A binder for this site had to handle charged and greasy side chains packed close together. The target, a GIY-YIG nuclease family protein from Bacteroidota, presented a largely helical surface on which arginine, lysine and glutamate lay among exposed methionine and phenylalanine. Covering the nonpolar groups risked depriving their charged neighbors of water without offering them a partner.

Target sequence: MKTKKELKDQYKQMEFPMGVFQVKCTVNEKVLVDNSVDIESKWNRHRMELKFGNHKNKDLQSDWNNYGEDKFVVETLSVLKKSEEENVNYNKELKALQNLIIEERKIENTY

Starting antibody Fv: VH: QVQLQESGPGLVKPSETLSLTCTVSGGSISSDDYAWTWIRQSPGKGLEWIGHIFSDGRTNYNPSLKSRLTISIDTSKTQFSLKLSSVTAADTAIYYCVRIDASGGSPIWGQGTMVTVSS VL: DIQMTQSPSSLSASVGDRVTITCQASQDVQKFLNWYQQKPGKAPKLLIYDANKLQTGVPSRFSGSGSGTDFTFTISSLQPEDIATYFCQHQYGKTSAFGGGTKVEIK

A model of the two together, with the target as the first chain:
């Protein structure tokens, strides 16, 4: 069990993780697979859009409205480490990683 | 510490445009976590949701006000604004700007500004 | 438009009493209903979100229940500092609306 100080120190050492993640409906196991240079920020964007009815994926929006937020979980599927080079186009690499993860894990039940 | 402050004229003539600005201090307005919201309360009545805007410019408006309403955001100035055209006495109210946290955090309310519509 | 009908419009109760306020939506809003407290001269304060979730820092004597169209807000033991007006609010889909409010007074 981590102390308050240990948790605070861990948070200070965190980088913004980037990579591939999914939003999963625990009722029907459907997932939305996505990627981001900042996974936490992108999840917060999905949650905001879902709560206020603005999400582009209408099936996900419908399930969110029907089942509620507590039936959805967010899972990191793969992390992409930041390159020391400052000119790297992470978006292209993240899309490639997402496609690889979908194929490797045979993710088919999707929004 | 994040604070919201409404500003704008306290008196507006009928048929003119009510224009208010909310200035956000102690934090960024460019985060995707929040709905930047306008709510009003008329004297002797309850609260009325006006609408909100997200950091990317998308809006949702109260259908009863939509034809007269524009909400805008300026992330470089850390401000968002309200314009309500063709006002009548029914638009007299205390106007609040509010930061709504989609993740369940506590909302942050401005202090409110009284706007009176009178000839 | 989804209309919120809140009742009663006012009530008077003794310290220690159980207070119940109801809110009815004209359409199914699932559990996307909030409860606010407003004291004179101040901005509203969120007490309950998503029908039954207690906001951080809010005393446990406040609670909410319901889903769909019928919602209940309860103060289990009324305290003097609970004198206020209480509002329900739906945030369902792209719109939001408040109920008419319930003024709570101490006898």

Residues marked HC or LC belong to the antibody's heavy or light chain, each numbered sequentially; all others belong to the target. Every structure and change in binding described here was predicted by computer, and none was measured.

In the starting model, HC Ala35, His52 and Phe54 and LC Gln91 gathered around target Phe52, while HC Asp32, Asp56 and Arg58 paired with charges at target Arg45 and Glu49. Each candidate made one replacement in the parent sequence, the best design up to that point.

## Candidate 1: HC Asp32

HC Asp32 to Ser left computed binding about the same, and the parent sequence was kept. In CDR-H1, the aspartate had packed against target Arg45 and formed a salt bridge with it. Serine kept the packing and offered a hydrogen bond instead, while HC Ile100 gained contact with target Phe52. A neutral polar group apparently sufficed here.

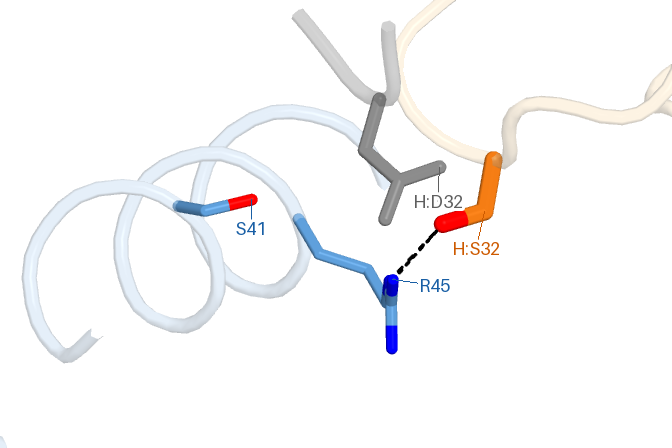
HC Asp32 to Ser near target Ser41 and Arg45, with the old side chain gray, the new one orange and target residues blue. Here and below, any dashes link polar atoms that lie close in one sampled model; the text counts only contacts that most of the models share.

## Candidate 2: HC Ala35

With HC Ala35 to Met, computed binding went down, and the replacement was dropped. This CDR-H1 alanine had rested against target Phe52, but the methionine variant could not be placed reliably. Although also nonpolar, methionine may have needed more room than the ring left.

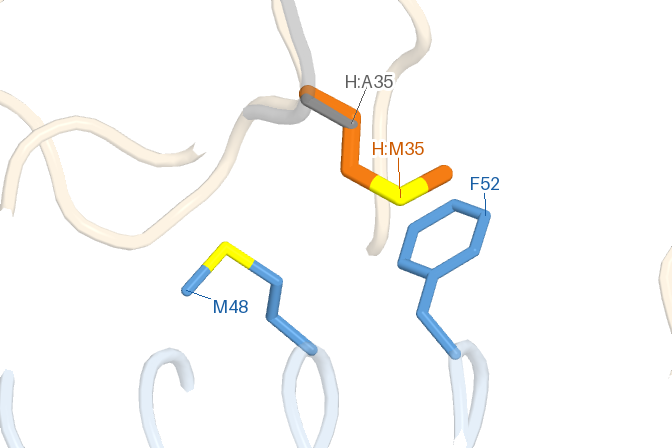
HC Ala35 to Met, laid onto the parent's pose, with target Met48 and Phe52.

## Candidate 3: HC Ala102

HC Ala102 to Leu came out behind in the prediction and was set aside. The alanine, in CDR-H3, had packed against target Met48; with leucine, no dependable arrangement of the complex emerged. The longer, branched side chain probably crowded the target helix.

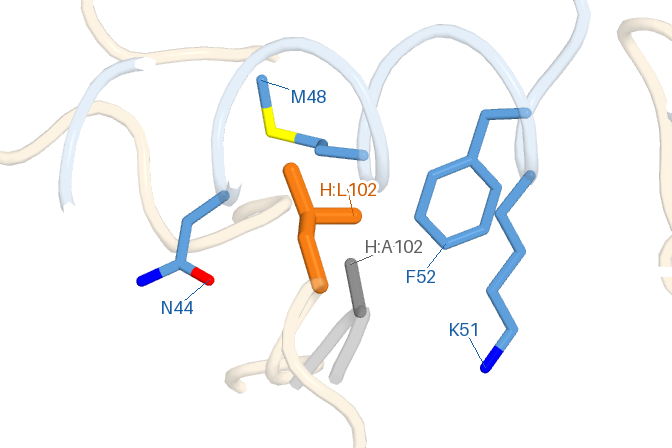
HC Ala102 to Leu, laid onto the parent's pose, with target Asn44, Met48, Lys51 and Phe52.

## Candidate 4: HC Pro107

HC Pro107 to Asp was expected to be a stronger binder and became the parent sequence. Neither residue at this CDR-H3 position touched the target consistently. Elsewhere, LC Lys31 gained a salt bridge with target Glu69, though it also approached the like charge of Arg47. Removing proline's backbone constraint or adding negative charge may have acted indirectly, but the contacts did not establish a cause.

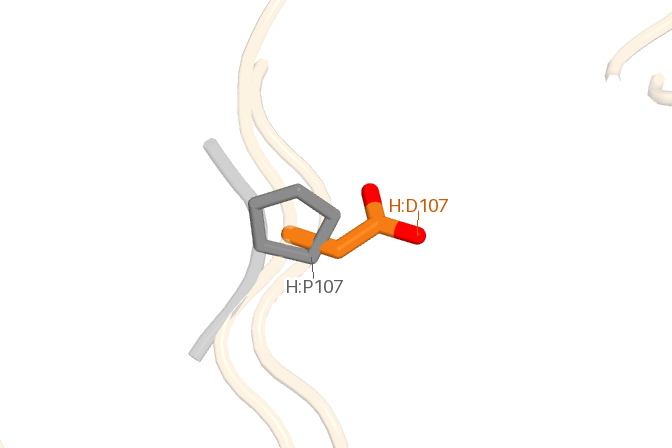
HC Pro107 to Asp, with the old binder laid onto the new pose and no target residue close enough to draw.

## Candidate 5: LC Asp50

Computed binding fell sharply with LC Asp50 to Ala, which was rejected. In the current parent sequence, this CDR-L2 aspartate formed salt bridges with target Arg47 and Lys51. The alanine variant had no trustworthy docked structure. A methyl group cannot compensate positive charges, so the loss was plausibly electrostatic.

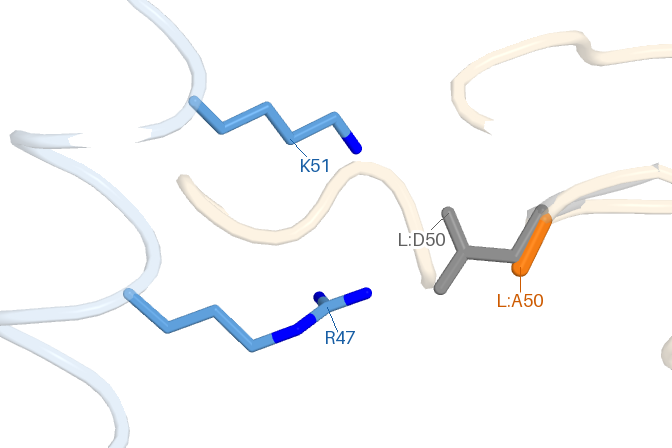
LC Asp50 to Ala, laid onto the parent's pose, with target Arg47 and Lys51.

## Candidate 6: LC Gly93

LC Gly93 to Pro was less likely to bind, by the model, and glycine stayed. Its backbone, in CDR-L3, had hydrogen-bonded to that of target Lys51. With proline the bond moved to target Gly53, and LC Lys31 no longer lay near Arg47. The loop may have depended on glycine's small size or conformational freedom, both of which proline removed.

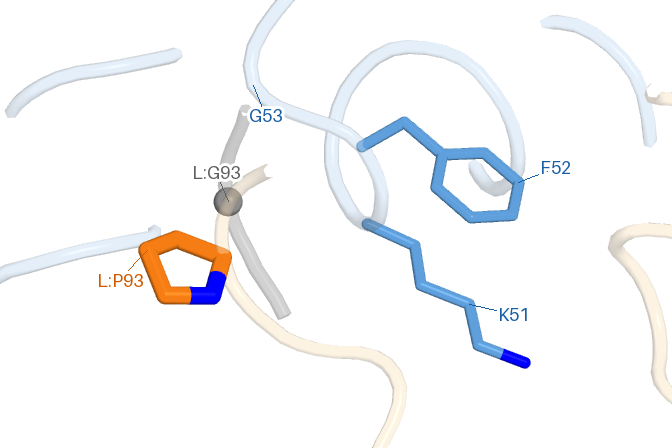
LC Gly93 to Pro with target Lys51, Phe52 and Gly53.

## Candidate 7: LC Gln30

LC Gln30 to Leu came out far behind in the prediction and was discarded. From CDR-L1, the glutamine had packed on target Gly68 and hydrogen-bonded to the backbone of Trp64 and Glu69. The model was unsure where the leucine variant would sit. Exposed backbone calls for a polar partner within reach, which a hydrocarbon side chain presumably failed to supply.

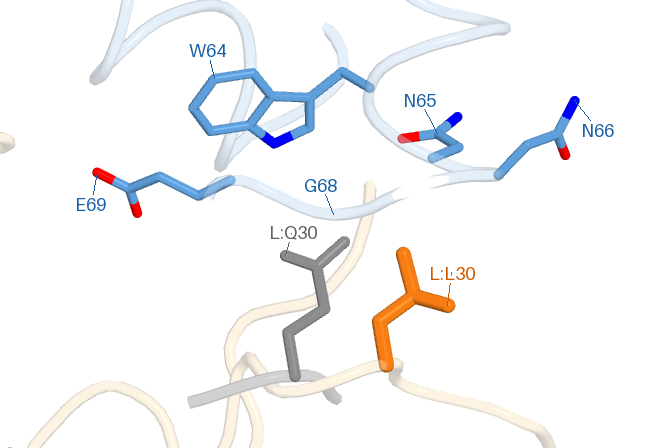
LC Gln30 to Leu with target Trp64, Asn65, Asn66, Gly68 and Glu69.

## Candidate 8: LC Tyr92

LC Tyr92 to Gly was expected to be a much weaker binder, so the parent sequence stood. The tyrosine had only grazed target Lys51 and Asn65, yet without it no convincing complex was found. Such light contact hardly explained the loss. A second consecutive glycine may have left CDR-L3 too flexible.

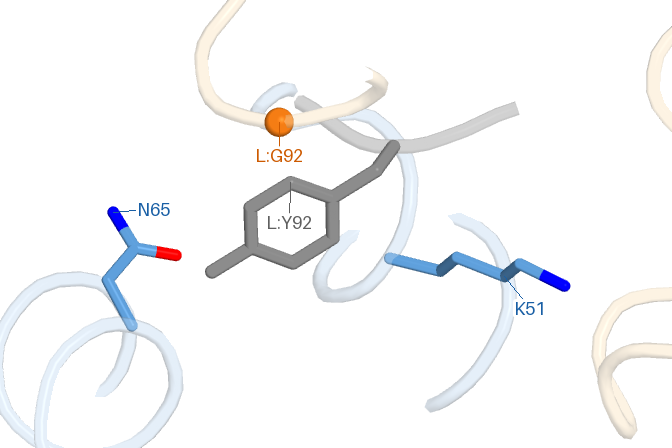
LC Tyr92 to Gly with target Lys51 and Asn65.

## Candidate 9: LC Gln91

Computed binding went up with LC Gln91 to Glu, and this candidate became the parent sequence. Glutamate preserved the glutamine's packing from CDR-L3 against target Lys51 and Phe52, and added a salt bridge with Lys51, which LC Asp50 gave up. HC Ala102 gained contact with target Asn44, HC Ala35 lost contact with Phe52, and HC Arg58 neared the like charge of Lys56. The likely advantage was that one side chain now both covered the lysine and answered its charge, with little change in shape.

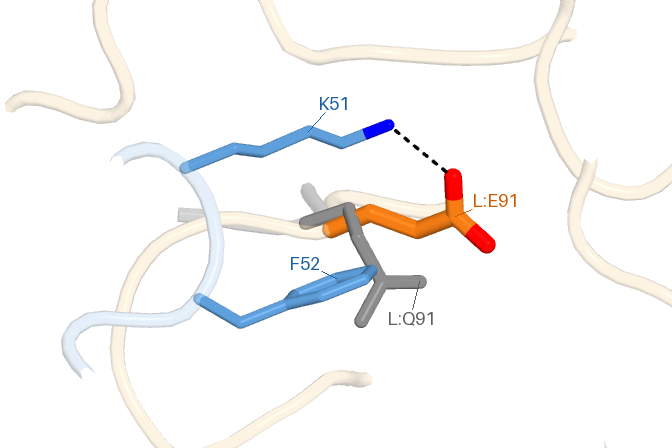
LC Gln91 to Glu with target Lys51 and Phe52.

## Candidate 10: LC Phe32

LC Phe32 to His made binding far less likely, by the model, and was not retained. The CDR-L1 phenylalanine had packed against target Lys51, Trp64 and Glu69, whereas histidine reached only Lys51. LC Lys94 also traded a hydrogen bond to the backbone of target Gly53 for simple packing. The smaller, more polar ring seemed unable to fill the space between these residues.

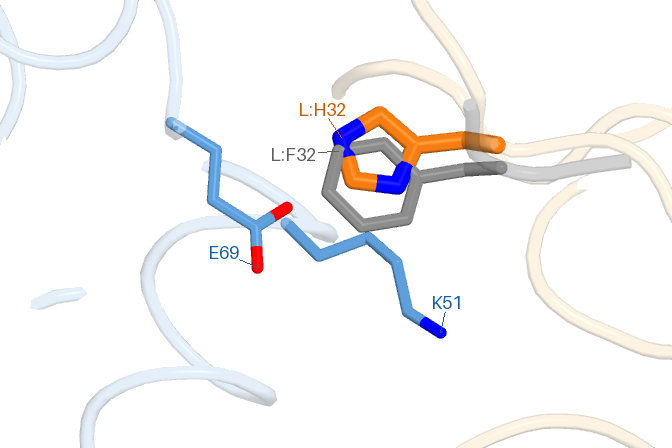
LC Phe32 to His, with the old binder laid onto the new pose, beside target Lys51 and Glu69.

## Candidate 11: HC Ile100

HC Ile100 to Val lowered computed binding, and isoleucine was kept. It had reached from CDR-H3 to target Phe52, while valine made no consistent target contact. Losing one carbon evidently loosened the packing around the ring, and a new hydrogen bond between LC Lys94 and target Asn54 did not appear to compensate.

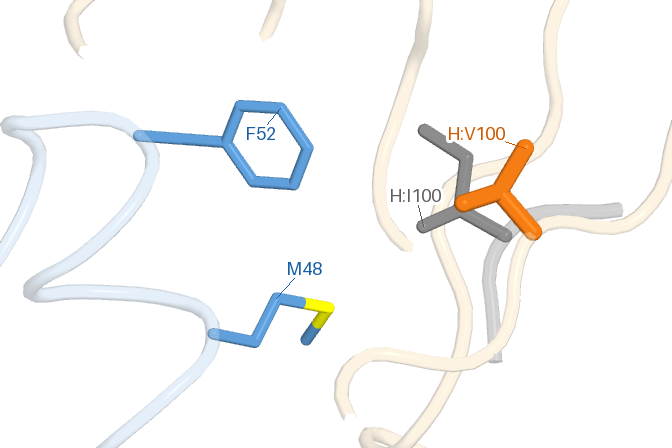
HC Ile100 to Val with target Met48 and Phe52.

## Candidate 12: LC Tyr92

LC Tyr92 to Arg came out ahead in the prediction and was adopted as the parent sequence. Where tyrosine had brushed target Lys51 and Asn65, arginine hydrogen-bonded to the Asn65 backbone. Its length and hydrogen-bond donors probably suited that site, and unlike glycine it would not have freed the loop.

The heavy chain's contacts shifted too. HC Asp33 took over the salt bridge to target Arg45 from HC Asp32, and target Lys56 gained a salt bridge with HC Asp56 and packing from HC Arg58. HC Ile100 lost contact with target Phe52, and HC Asn60 lost a hydrogen bond to Asn54. The gain therefore could not be assigned to the new bond alone.

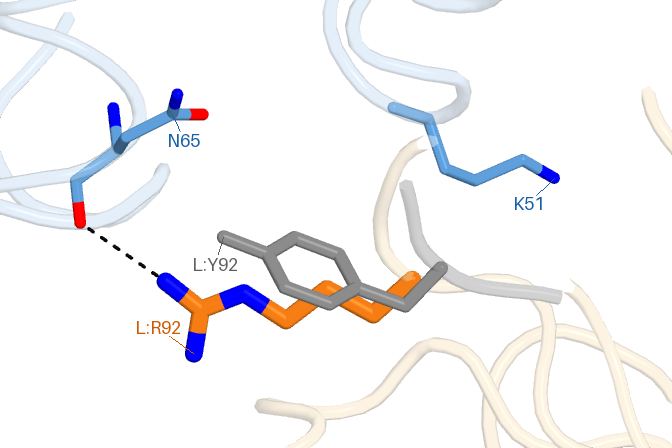
LC Tyr92 to Arg with target Lys51 and Asn65.

## Candidate 13: HC Ser106

HC Ser106 to Gly was expected to bind more weakly and was abandoned. Neither residue kept steady contact with the target, and HC Asp32 even regained its salt bridge with target Arg45. The contacts left the decline unexplained, though glycine may have made CDR-H3 more mobile.

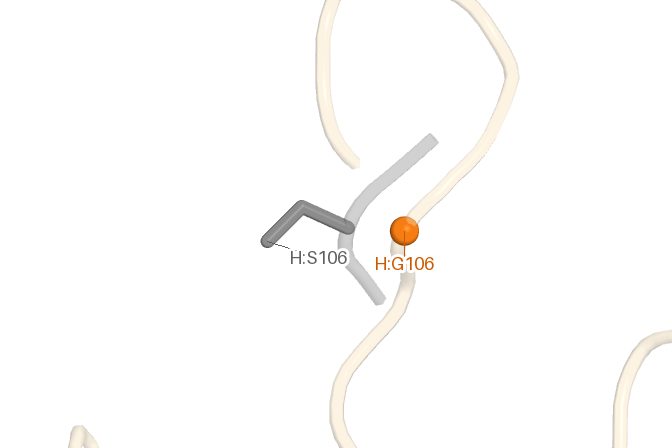
HC Ser106 to Gly, with no target residue close enough to draw.

## Candidate 14: HC Ser55

HC Ser55 to Ala came out roughly level in the prediction, leaving the parent sequence in place. This CDR-H2 position had no lasting target contact with either residue. HC Asp33 gained packing on target Arg45, and HC Arg58 on Glu49, without evident benefit. The hydroxyl seemed dispensable.

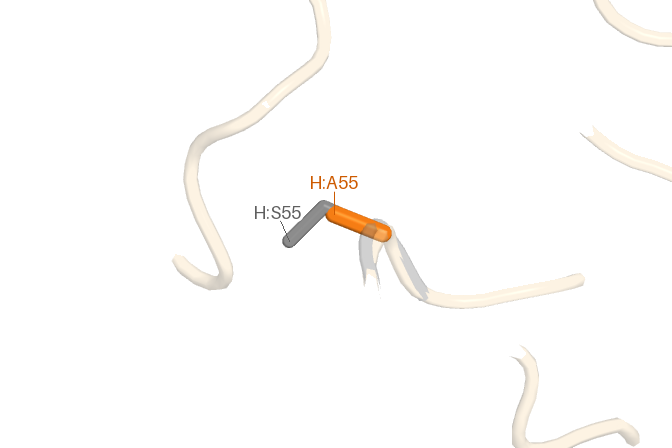
HC Ser55 to Ala, with no target residue close enough to draw.

## Candidate 15: LC Gly93

With LC Gly93 to Ser, computed binding dropped, and glycine again remained. The backbone hydrogen bond to target Lys51 survived, so the contacts offered no explanation. Taken with the proline result, this suggested that the loop preferred a residue without a side chain.

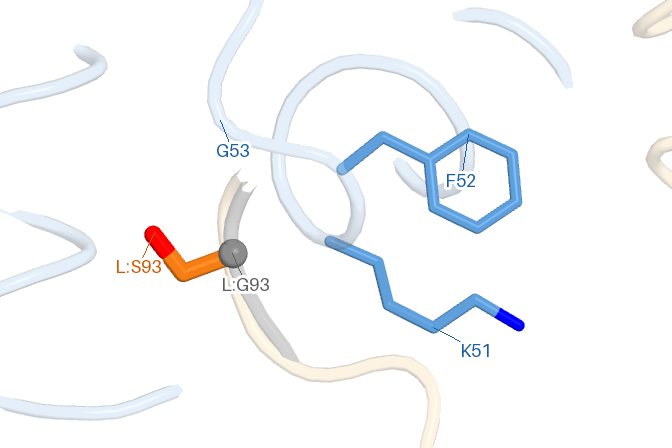
LC Gly93 to Ser with target Lys51, Phe52 and Gly53.

## Candidate 16: LC Gln30

LC Gln30 to Asn fell behind in the prediction and was not carried forward. Glutamine had packed on target Gly68 and hydrogen-bonded to the Glu69 backbone; asparagine merely skimmed Gly68. LC Phe32 also lost contact with target Trp64, while HC Asp32 and Asp33 rearranged around target Ser41 and Arg45. Leucine had lacked the amide, and asparagine apparently held it too short of the target.

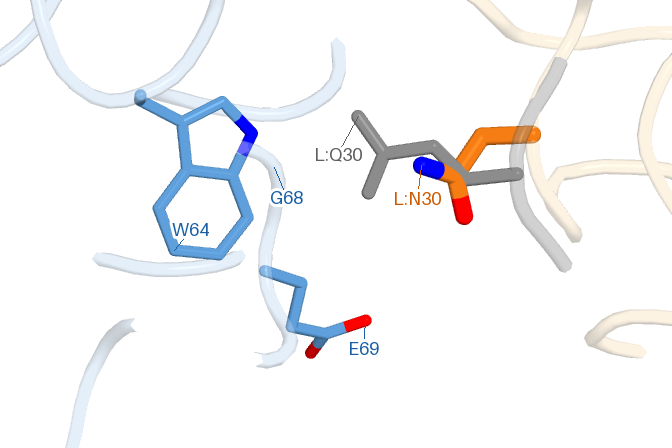
LC Gln30 to Asn with target Trp64, Gly68 and Glu69.

## What the predictions favored

The best design overall was candidate 12, which combined HC Pro107 to Asp, LC Gln91 to Glu and LC Tyr92 to Arg. Its interface was modelled with confidence, and it was expected to be a much stronger binder than the starting antibody.

Final sequence: VH: QVQLQESGPGLVKPSETLSLTCTVSGGSISSDDYAWTWIRQSPGKGLEWIGHIFSDGRTNYNPSLKSRLTISIDTSKTQFSLKLSSVTAADTAIYYCVRIDASGGSDIWGQGTMVTVSS VL: DIQMTQSPSSLSASVGDRVTITCQASQDVQKFLNWYQQKPGKAPKLLIYDANKLQTGVPSRFSGSGSGTDFTFTISSLQPEDIATYFCQHERGKTSAFGGGTKVEIK

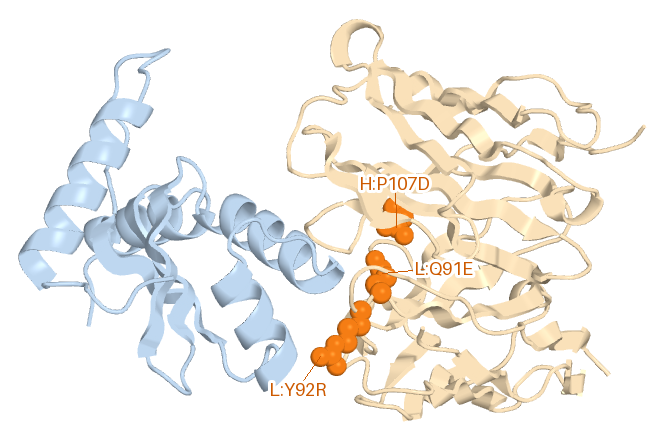
The whole final complex, with the target pale blue, the binder pale orange and side chains that differ from the start as orange spheres.

The predictions favored acids at LC 50 and 91, facing target Arg47 and Lys51, and phenylalanine at LC 32, spanning Lys51, Trp64 and Glu69. They favored long polar side chains where target backbone was exposed: glutamine at LC 30 for Glu69 and arginine at LC 92 for Asn65. Glycine was preferred at LC 93, where backbone met backbone.

Around target Met48 and Phe52, covered in part by the untested HC His52 and Phe54, the model preferred alanine at HC 35 and 102 and isoleucine at HC 100. HC Asp33, Asp56 and Arg58, also untested, paired with target Arg45, Lys56 and Glu49. Aspartate at HC 107 was favored despite making no steady contact.

The changes to avoid, by these predictions, were enlarging the closely packed alanines, shortening side chains that just reached the target, removing the acid at LC 50 or the amide at LC 30, and introducing glycine at LC 92 or HC 106.